Designing an antibody against a DUF721 domain-containing protein

The target is a DUF721 domain-containing protein from Candidatus Yanofskybacteria, possibly just one domain of it.

Target sequence: MFKSLNSRIAKKYGKIAKIQNTNIEIEKSFKSFMTEQFGPVAKNISCTVVYDNKANYAVFKFTNKTAANELSLRINELKRFLDKSGLKIGRIIIQ

The binder is an antibody Fv, with its heavy and light chains each numbered sequentially.

Starting design: VH: EVQLVESGGGLVQPGKSLKLSCEASGFKVSYGEMHWVRQAPGRGLESVAYIRGGGGTIKYADAVKGRFTVSRDNAKNLLFLQMNILKSEDTAMYYCARWFFGLSYWGQGTMVTVSS VL: DIQMTQSPSSLPASLGDRVTINCQASQDIPKYFNWYQQKPGKAPKLLIYYNDSLADGVPSRFSGSGSGRDSSFTISSLESEDIGSYYCQQRSQDSVTFGPGTKLEIK

Predicted complex (target, then binder):
């Protein structure tokens, strides 16, 4: 049955998809936060997010040090924004 | 070109109210961070308040907390400072400034004089 | 609020001098220090942001540093157009505070 085979595939990859979904959700919420704070120019800021599920922290890596410095002044606002999106992050690290 | 133009200053009596305006062009006041900074005649710069984009986090200096209110009109691109219960020590040139990696853009100021 | 000190309060100097102005916050809360120049009758102008970065169009003879509660601002070789008042500014997550200023004058 094709439904049964698709169910087994989904179950096998469900664990991997859950981890990837958390990173994707953080990135989406972060991009919305940056647009809200800085407007459309925020799209020009390159940032990668890595979430450590075990230690419950997220690392935001910037190629632009000036952008990183400006975000470091808004960590409390970022935490609140992510929390409103259902993303409770214990620690935020800006690099 | 970024420009900031303050208005609404003048002579007022102690205990009265005054509302300052700042008209911005070349950027939107809804984004980033906008500041009010004052300077009494012959004195140094004093931060008064600032407001951030998005949720609009607002911070006030202790000397004005409870008496002054910052607000903005995003559609008209205006920043405001409502000053209530004015005191002689509030006499100063009031500047509107935009935070862009420090206070990079300033208006020319509007003078507020609080005197009997 | 954080208290700020700035030394010296008045600085007579000769053209070509190396000039240094120091700034200190009352608590170890600042994340960054900025420095501004103000000419009489004019709005302030940002010179140094986030401790040691030059603002656009600012000559390389200006430099800054910042660590903990302390910041330092230097003009490597004083020029006539550098006369004016100089203000440090601390920036923390929740506050912004200017120093009391230093008046730089020709000796």
């Amino acid at each position: 049955m094709f439904k049964s085979l698709n169910s087994r595939i989904a179950k096998k990859y469900g664990k991997i998809a859950k981890i990837q979904n958390t990173n994707i959700e953080i990135e989406k919420s972060f991009k919305s936060f940056m647009t809200e704070q800085f407007g459309p120019v925020a799209k020009n800021i390159s940032c990668t997010v890595v979430y450590d599920n075990k230690a419950n922290y997220a690392v935001f890596k910037f190629t632009n040090k000036t952008a990183a410095n400006e975000l470091s002044l808004r960590i409390n606002e970022l935490k609140r924004f992510l929390d409103k999106s259902g993303l409770k992050i214990g620690r935020i690290i800006i690099q | 070109e970024v420009q900031l133009v303050e208005s609404g200053g003048g002579l007022v009596q102690p205990g009265k109210s005054l509302k300052l305006s700042c008209e911005a062009s070349g950027f939107k006041v809804s984004y980033g961070e906008m500041h009010w900074v004052r300077q009494a005649p012959g004195r140094g710069l004093e931060s008064v308040a600032y407001i951030r984009g998005g949720g609009g986090t607002i911070k006030y200096a202790d000397a004005v907390k409870g008496r002054f209110t910052v607000s903005r009109d995003n559609a008209k691109n205006l920043l405001f400072l409502q000053m209530n219960i004015l005191k002689s020590e509030d006499t100063a040139m009031y500047y509107c400034a935009r935070w862009f990696f420090g206070l990079s853009y300033w208006g020319q100021g509007t003078m507020v004089t609080v005197s009997s | 609020d954080i208290q700020m000190t700035q030394s010296p309060s008045s600085l007579p100097a000769s053209l070509g001098d190396r000039v240094t102005i120091n700034c200190q916050a009352s608590q170890d809360i600042p994340k960054y220090f900025n420095w501004y120049q103000q000419k009489p009758g004019k709005a302030p102008k940002l010179l140094i942001y986030y401790n040691d970065s030059l603002a656009d169009g600012v000559p390389s003879r200006f430099s800054g540093s910042g660590s903990g509660r302390d910041s330092s601002f230097t003009i490597s070789s004083l020029e006539s157009e550098d006369i004016g008042s100089y203000y440090c500014q601390q920036r923390s997550q929740d506050s912004v505070t200017f120093g009391p200023g230093t008046k730089l004058e020709i000796k």

The site is mostly helical and spans two stretches of the target: Thr35 to Val41 with nearby Ile45, and Lys65 to Glu77. All structures and binding effects described here are predicted by computer, not measured.

1. In the starting design, light Tyr32 in CDR-L1 hydrogen-bonds to target Asn69 and Ser72 and packs against Asn69 and Leu73, while light Ser92 in CDR-L3 grazes Leu73. What follows from swapping Tyr32 to Arg and Ser92 to Ile?

Result: The variant is inferior by the score, and the starting design remains the running best. No reliable binding pose emerges, so neither swap can be singled out.

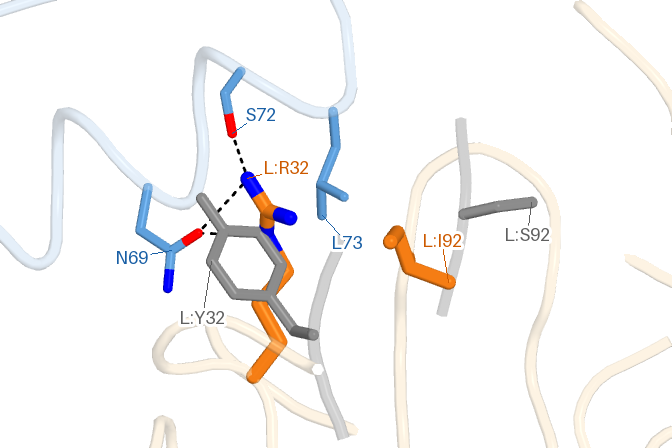
Light Tyr32 to Arg and Ser92 to Ile near target Asn69, Ser72 and Leu73, with old side chains gray, new ones orange and target residues blue. Each close-up shows one of several predicted models, with close polar atoms joined by dashes; a bond that most other predictions lack is treated as absent in the text.

2. What if light Tyr32, with those same contacts, is swapped to Leu alone?

Result: A stronger binder is expected, and it becomes the running best. Leu32 packs against target Asn69 and Leu73 without hydrogen bonds. Light Tyr50 gains contact with target Thr66, while heavy Trp99 loses its bond to target Glu70 and light Lys31 leaves Leu73. A compact nonpolar side chain apparently fits here well enough to outweigh the lost bonds.

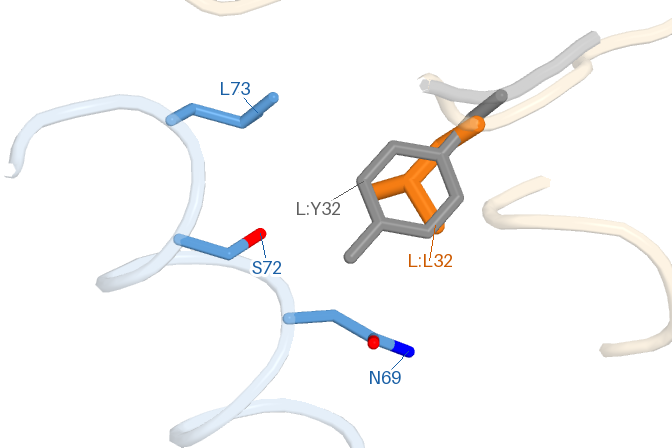
Light Tyr32 to Leu, with target Asn69, Ser72 and Leu73.

3. Light Pro30 in CDR-L1 has no lasting contact with the target. How does Pro30 to Phe fare?

Result: It is inferior by the score and is dropped. Phe30 also makes no lasting contact, so the interface offers no explanation. Proline's rigid backbone may help shape the loop.

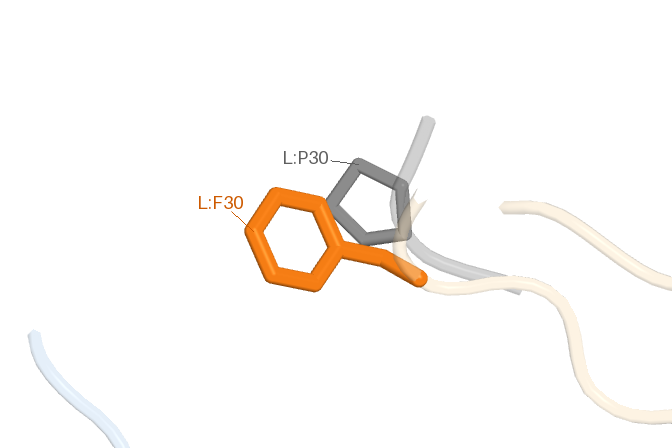
Light Pro30 to Phe, with no target residue close enough to draw.

4. Light Tyr49 in the framework brushes target Thr66. Light Tyr50 in CDR-L2 lies against target Thr66, Asn69, Glu70 and Leu73 and hydrogen-bonds to Glu70. What happens with Tyr49 to Met and Tyr50 to Leu?

Result: A much weaker binder is expected, with no dependable pose, and both tyrosines stay. Losing Tyr50's broad ring and hydroxyl is a plausible cause, though the swaps are not separated.

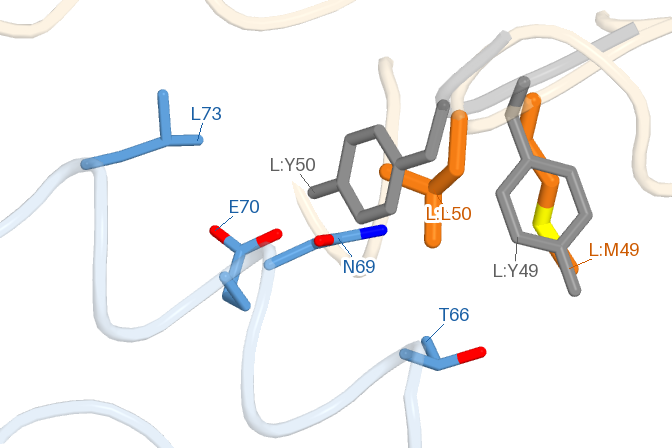
Light Tyr49 to Met and Tyr50 to Leu, with target Thr66, Asn69, Glu70 and Leu73.

5. Heavy Ser30 in CDR-H1 only skims target Glu36. What does Ser30 to Arg do?

Result: The score is about the same, so Ser30 stays. Arg30 also just skims Glu36, although heavy Arg52 now packs against target Arg74. Placing a positive charge near the acid is evidently not enough to form a salt bridge.

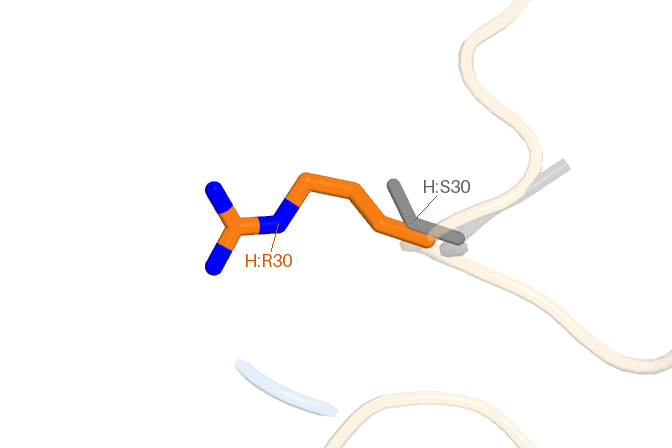
Heavy Ser30 to Arg, with no target residue near enough to show.

6. Heavy Glu33 in CDR-H1 forms a salt bridge with target Arg74, and heavy Gly54 in CDR-H2 shares a backbone hydrogen bond with target Glu36. How do Glu33 to Arg and Gly54 to Thr compare?

Result: The pair is far inferior by the score and is discarded. No trustworthy pose is found. Arg33 could repel Arg74, or branched Thr54 could strain its loop.

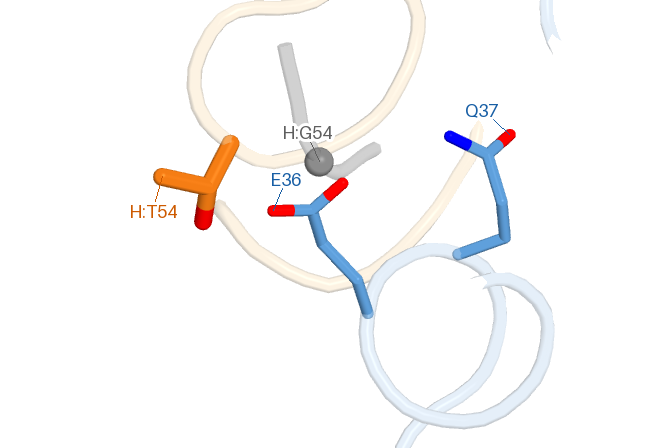
Heavy Gly54 to Thr, with the variant laid onto the earlier design's pose, beside target Glu36 and Gln37.

7. Heavy Gly54 bonds to the backbone of target Glu36, heavy Thr57 in CDR-H2 hydrogen-bonds to target Glu77, and light Leu32 rests on target Asn69 and Leu73. What comes of Gly54 to Ser, Thr57 to Asp and Leu32 to Tyr?

Result: This variant is expected to be a weaker binder, and none of it is kept. Ser54 bonds to and packs against Glu36, and Tyr32 regains its hydrogen bonds. Asp57 forms a salt bridge with target Arg80 but sits close to the like-charged Glu77, and light Asp52 loses its bridge to target Lys65. Repulsion and the return of tyrosine may both contribute.

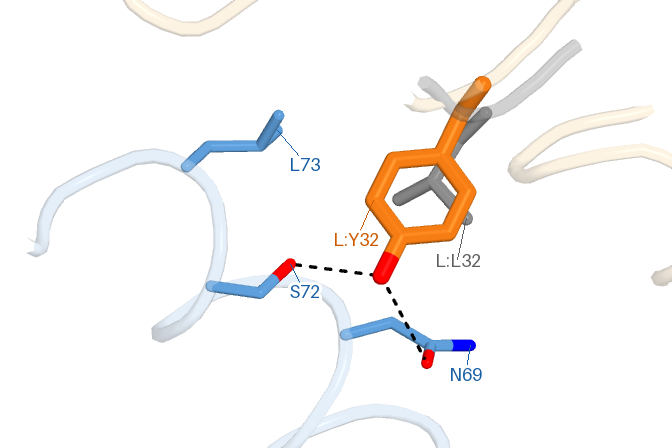
Light Leu32 to Tyr, with target Asn69, Ser72 and Leu73.

8. Light Tyr50 covers target Thr66, Asn69, Glu70 and Leu73, with a hydrogen bond to Glu70. What is the effect of Tyr50 to Arg?

Result: By the score it is inferior, so Tyr50 stays. Arg50 packs only against Asn69 and does not pair with Glu70. Light Asp52's bridge to target Lys65 goes, and heavy Trp99's gains at Glu70 and Leu73 do not compensate. This surface seems to suit a broad aromatic ring better than a flexible charged chain.

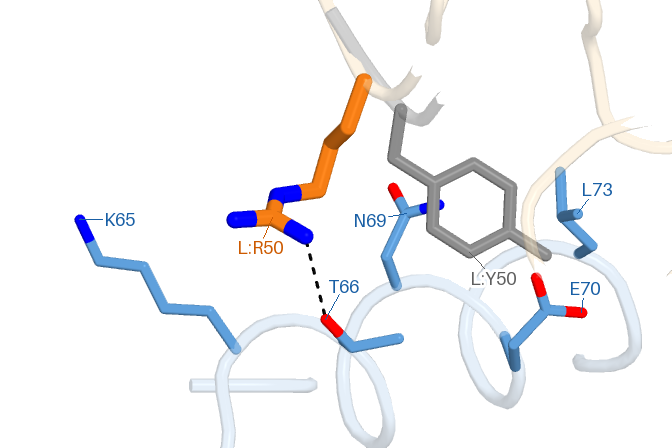
Light Tyr50 to Arg, with target Lys65, Thr66, Asn69, Glu70 and Leu73.

9. Heavy Gly54 has its backbone bond to target Glu36, while heavy Leu103 in CDR-H3 makes no steady target contact. What about Gly54 to Ser with Leu103 to Arg?

Result: The pair is superior by the score and joins the running best. Ser54 keeps the backbone bond, adds another hydrogen bond to Glu36's backbone and packs against that residue. Heavy Phe100 reaches target Phe38 and heavy Trp99 bonds to target Glu70, though heavy Arg52 loses its bridge to target Glu77. Arg103 has no steady contact either. Serine's small polar side chain may help, but so may an indirect effect of Arg103.

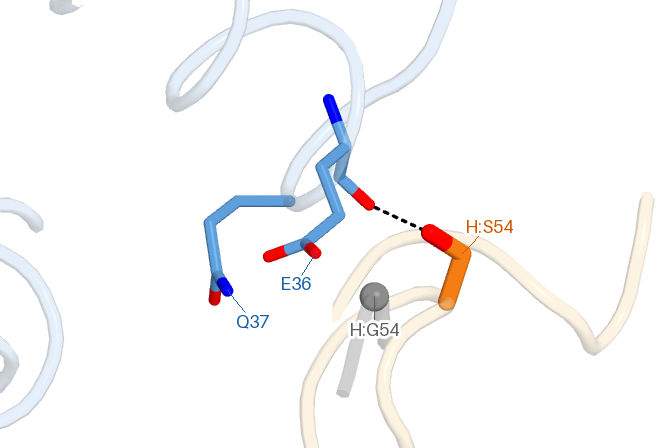
Heavy Gly54 to Ser, with target Glu36 and Gln37.

10. Heavy Tyr31 in CDR-H1 lies across target Phe38, Gly39 and Pro40. How does Tyr31 to His perform?

Result: Predicted binding is essentially unchanged, and Tyr31 is retained. His31 covers the same residues, which suggests that a flat ring matters more here than tyrosine's hydroxyl.

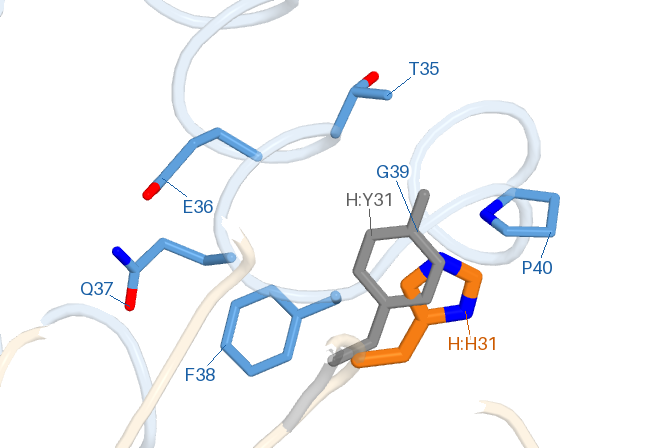
Heavy Tyr31 to His, with target Thr35 through Pro40.

11. Heavy Gly55 in CDR-H2 lightly touches target Glu36, and light Ser53 in CDR-L2 has no steady contact. What follows from Gly55 to Arg and Ser53 to Asn?

Result: The variant is level by the score and is not adopted. Arg55 packs against Glu36 and bonds to it through its own backbone, but approaches the positive target Lys84. Asn53 makes no steady contact. Heavy Arg52 regains its bridge to target Glu77 while light Q93's hold on target Ile75 goes, so gains and losses may cancel.

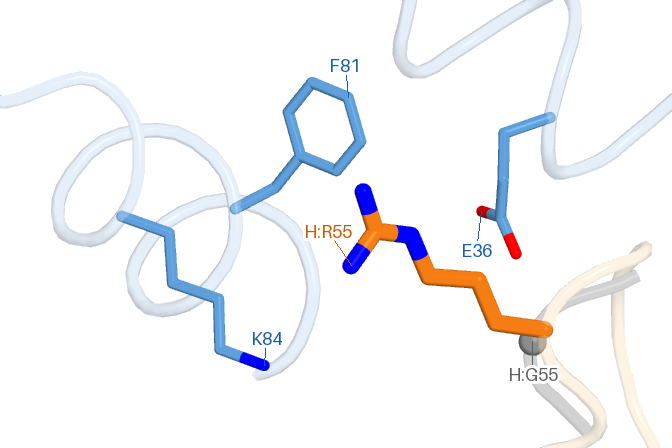
Heavy Gly55 to Arg, with target Glu36, Phe81 and Lys84.

12. Heavy Glu33 pairs with target Arg74 but lies near the like-charged Glu70. Light Arg91 in CDR-L3 pairs with Glu70, lies near Arg74 and packs against target Leu73. Light Leu32 rests on target Asn69 and Leu73. What happens with Glu33 to Met, Arg91 to Lys and Leu32 to Lys?

Result: The score hardly moves, and the running best stands. Met33 only grazes Arg74, and Lys91 only grazes Leu73. Lys32 hydrogen-bonds to Asn69 and still packs against Leu73. The lost salt bridges may be offset by the repulsions that vanish with them.

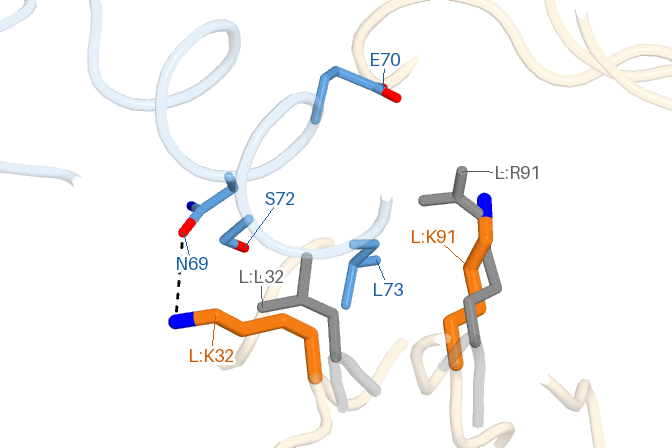
Light Leu32 to Lys and Arg91 to Lys, with target Asn69, Glu70, Ser72 and Leu73.

13. Heavy Gly55 skims target Glu36, and light Ile29 in CDR-L1 has no lasting target contact. How do Gly55 to Arg and Ile29 to Lys fare?

Result: About the same binding is expected, so neither is kept. Arg55 forms a salt bridge with Glu36 but again sits near target Lys84, which may offset it. Lys29 makes no lasting contact.

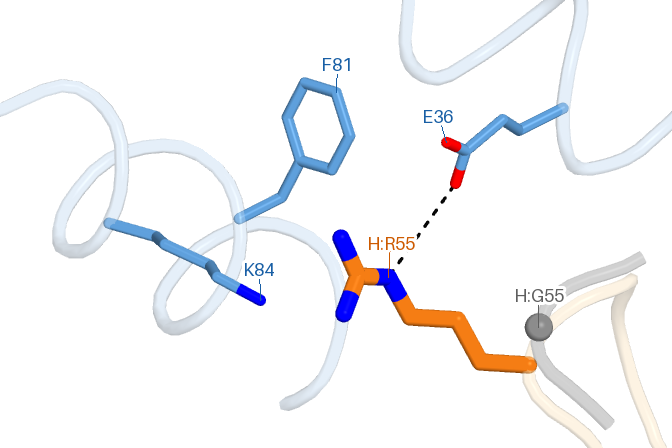
Heavy Gly55 to Arg, beside target Glu36, Phe81 and Lys84.

14. Heavy Ser30 brushes target Glu36, heavy Arg103 has no steady contact, and light Leu32 packs against target Asn69 and Leu73. What comes of Ser30 to Arg, Arg103 to Leu and Leu32 to Tyr?

Result: The combination is far inferior by the score and is set aside. Tyr32 adds a bond to target Ser72, but heavy Phe100 loses target Phe38 and Val41, and heavy Ser54 loses a bond to Glu36's backbone. Since Arg30 alone was neutral, the two reversions are likelier causes. Arg103 may help position CDR-H3.

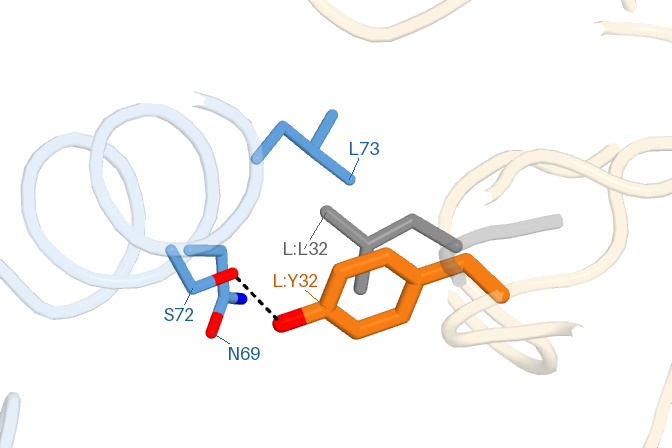
Light Leu32 to Tyr, beside target Asn69, Ser72 and Leu73.

15. Light Pro30 still has no steady target contact. What does Pro30 to Phe do in the present running best?

Result: It is expected to be a much weaker binder, and Pro30 stays. Phe30 finds no steady partner, and light Leu32 loses its packing against target Asn69. This fits the idea that proline holds CDR-L1 in shape.

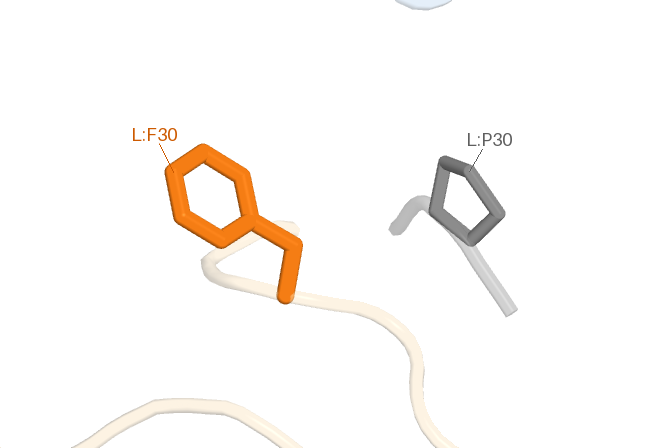
Light Pro30 to Phe, with the old binder laid onto the new pose and no target residue close enough to draw.

16. Heavy Gly55 grazes target Glu36, and heavy Trp99 in CDR-H3 hydrogen-bonds to target Glu70. Light Arg91 pairs with Glu70 and packs against target Leu73, close to the like-charged Arg74. What about Gly55 to Arg, Trp99 to Ser and Arg91 to Leu?

Result: Superior by the score, this variant becomes the running best. Arg55 packs against Glu36 and bonds to it through its backbone, Ser99 has no steady contact, and Leu91 packs against Leu73. Heavy Ser54 gains a bond to Glu36, and heavy Arg52 bridges to target Glu77 again. Leucine may help by keeping nonpolar contact without repelling Arg74, but no swap is isolated.

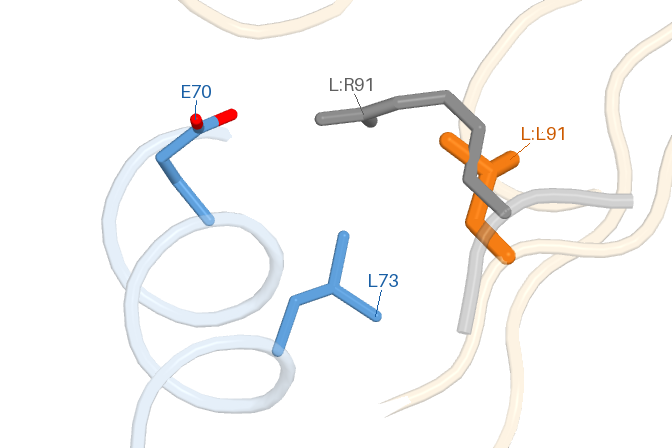
Light Arg91 to Leu, with target Glu70 and Leu73.

17. Heavy Phe101 in CDR-H3 nestles among target Phe38, Ile45, Thr66, Ala67 and Glu70. What is the effect of Phe101 to Thr?

Result: A far weaker binder is expected, so Phe101 stays. Thr101 makes only a backbone hydrogen bond to Glu70. Threonine is probably too small and polar to fill this largely hydrophobic spot between the two target stretches.

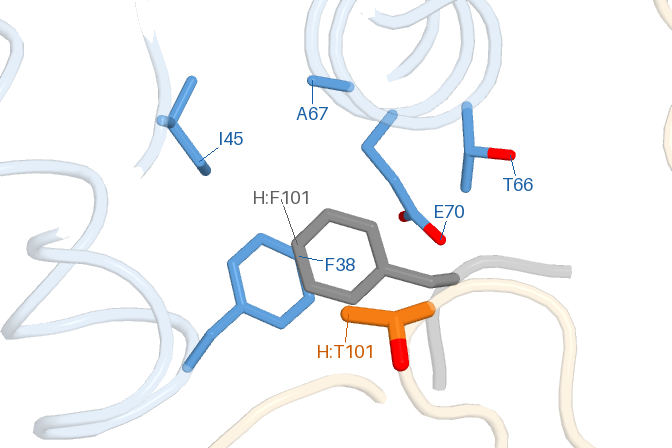
Heavy Phe101 to Thr, with target Phe38, Ile45, Thr66, Ala67 and Glu70.

18. Heavy Gly102 in CDR-H3 just brushes target Glu70, and light Leu32 rests on target Asn69 and Leu73. How do Gly102 to Ser and Leu32 to Tyr compare?

Result: They are inferior by the score and are not kept. Ser102 bonds to Glu70 through its backbone, and Tyr32 bonds to target Asn69 and Ser72. However, heavy Ser54 loses a bond to target Glu36, and heavy Thr57 loses its bond to target Glu77. Every return to Tyr32 accompanies a decline, though Ser102 may share responsibility here.

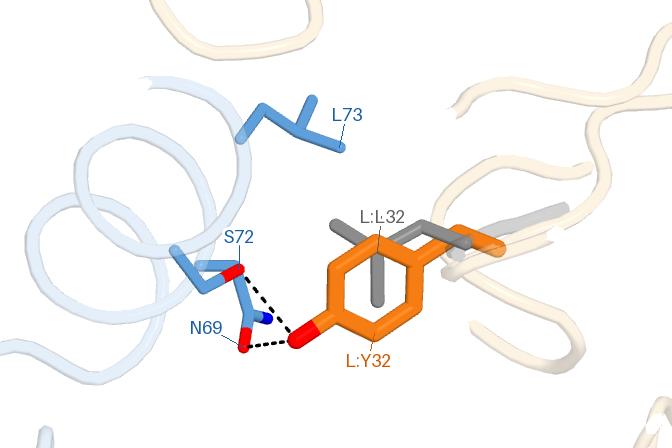
Light Leu32 to Tyr, near target Asn69, Ser72 and Leu73.

The overall best is the design from trial 16, which is far superior to the start by the score and has a confidently predicted interface. It carries heavy Gly54 to Ser, Gly55 to Arg, Trp99 to Ser and Leu103 to Arg, with light Tyr32 to Leu and Arg91 to Leu.

Final design: VH: EVQLVESGGGLVQPGKSLKLSCEASGFKVSYGEMHWVRQAPGRGLESVAYIRGSRGTIKYADAVKGRFTVSRDNAKNLLFLQMNILKSEDTAMYYCARSFFGRSYWGQGTMVTVSS VL: DIQMTQSPSSLPASLGDRVTINCQASQDIPKLFNWYQQKPGKAPKLLIYYNDSLADGVPSRFSGSGSGRDSSFTISSLESEDIGSYYCQQLSQDSVTFGPGTKLEIK

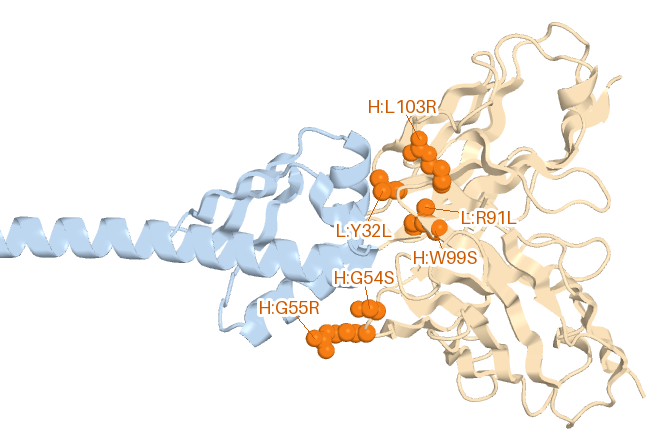
The whole final complex, with the target pale blue, the binder pale orange and side chains that differ from the start as orange spheres.

For this target, the predictions favor large aromatic side chains at heavy Phe101, between target Phe38 and the helix bearing Thr66, and at light Tyr50, across Thr66, Asn69, Glu70 and Leu73. Heavy Phe100 adds packing against target Phe38 and Val41, and either Tyr or His at heavy position 31 covers Phe38 to Pro40. Target Leu73 is well served by leucines at light positions 32 and 91, although only the first is tested alone.

Polar contacts surround this packing in the best model. Heavy Ser54 and Arg55 hold target Glu36, heavy Arg52 and Thr57 meet Glu77, and heavy Glu33 pairs with Arg74. Light Asp52 pairs with target Lys65, and light Gln93 bonds to the target backbone at Ser72, Ile75 and Asn76.

The predictions favor keeping light Pro30, and possibly heavy Arg103, although neither makes steady target contact. They argue against replacing heavy Phe101 or light Tyr50 with non-aromatic residues and against restoring light Tyr32 for its hydrogen bonds. They also suggest caution with added charges, because opposite charges lie close together on this target and a new salt bridge often brings a repulsion with it.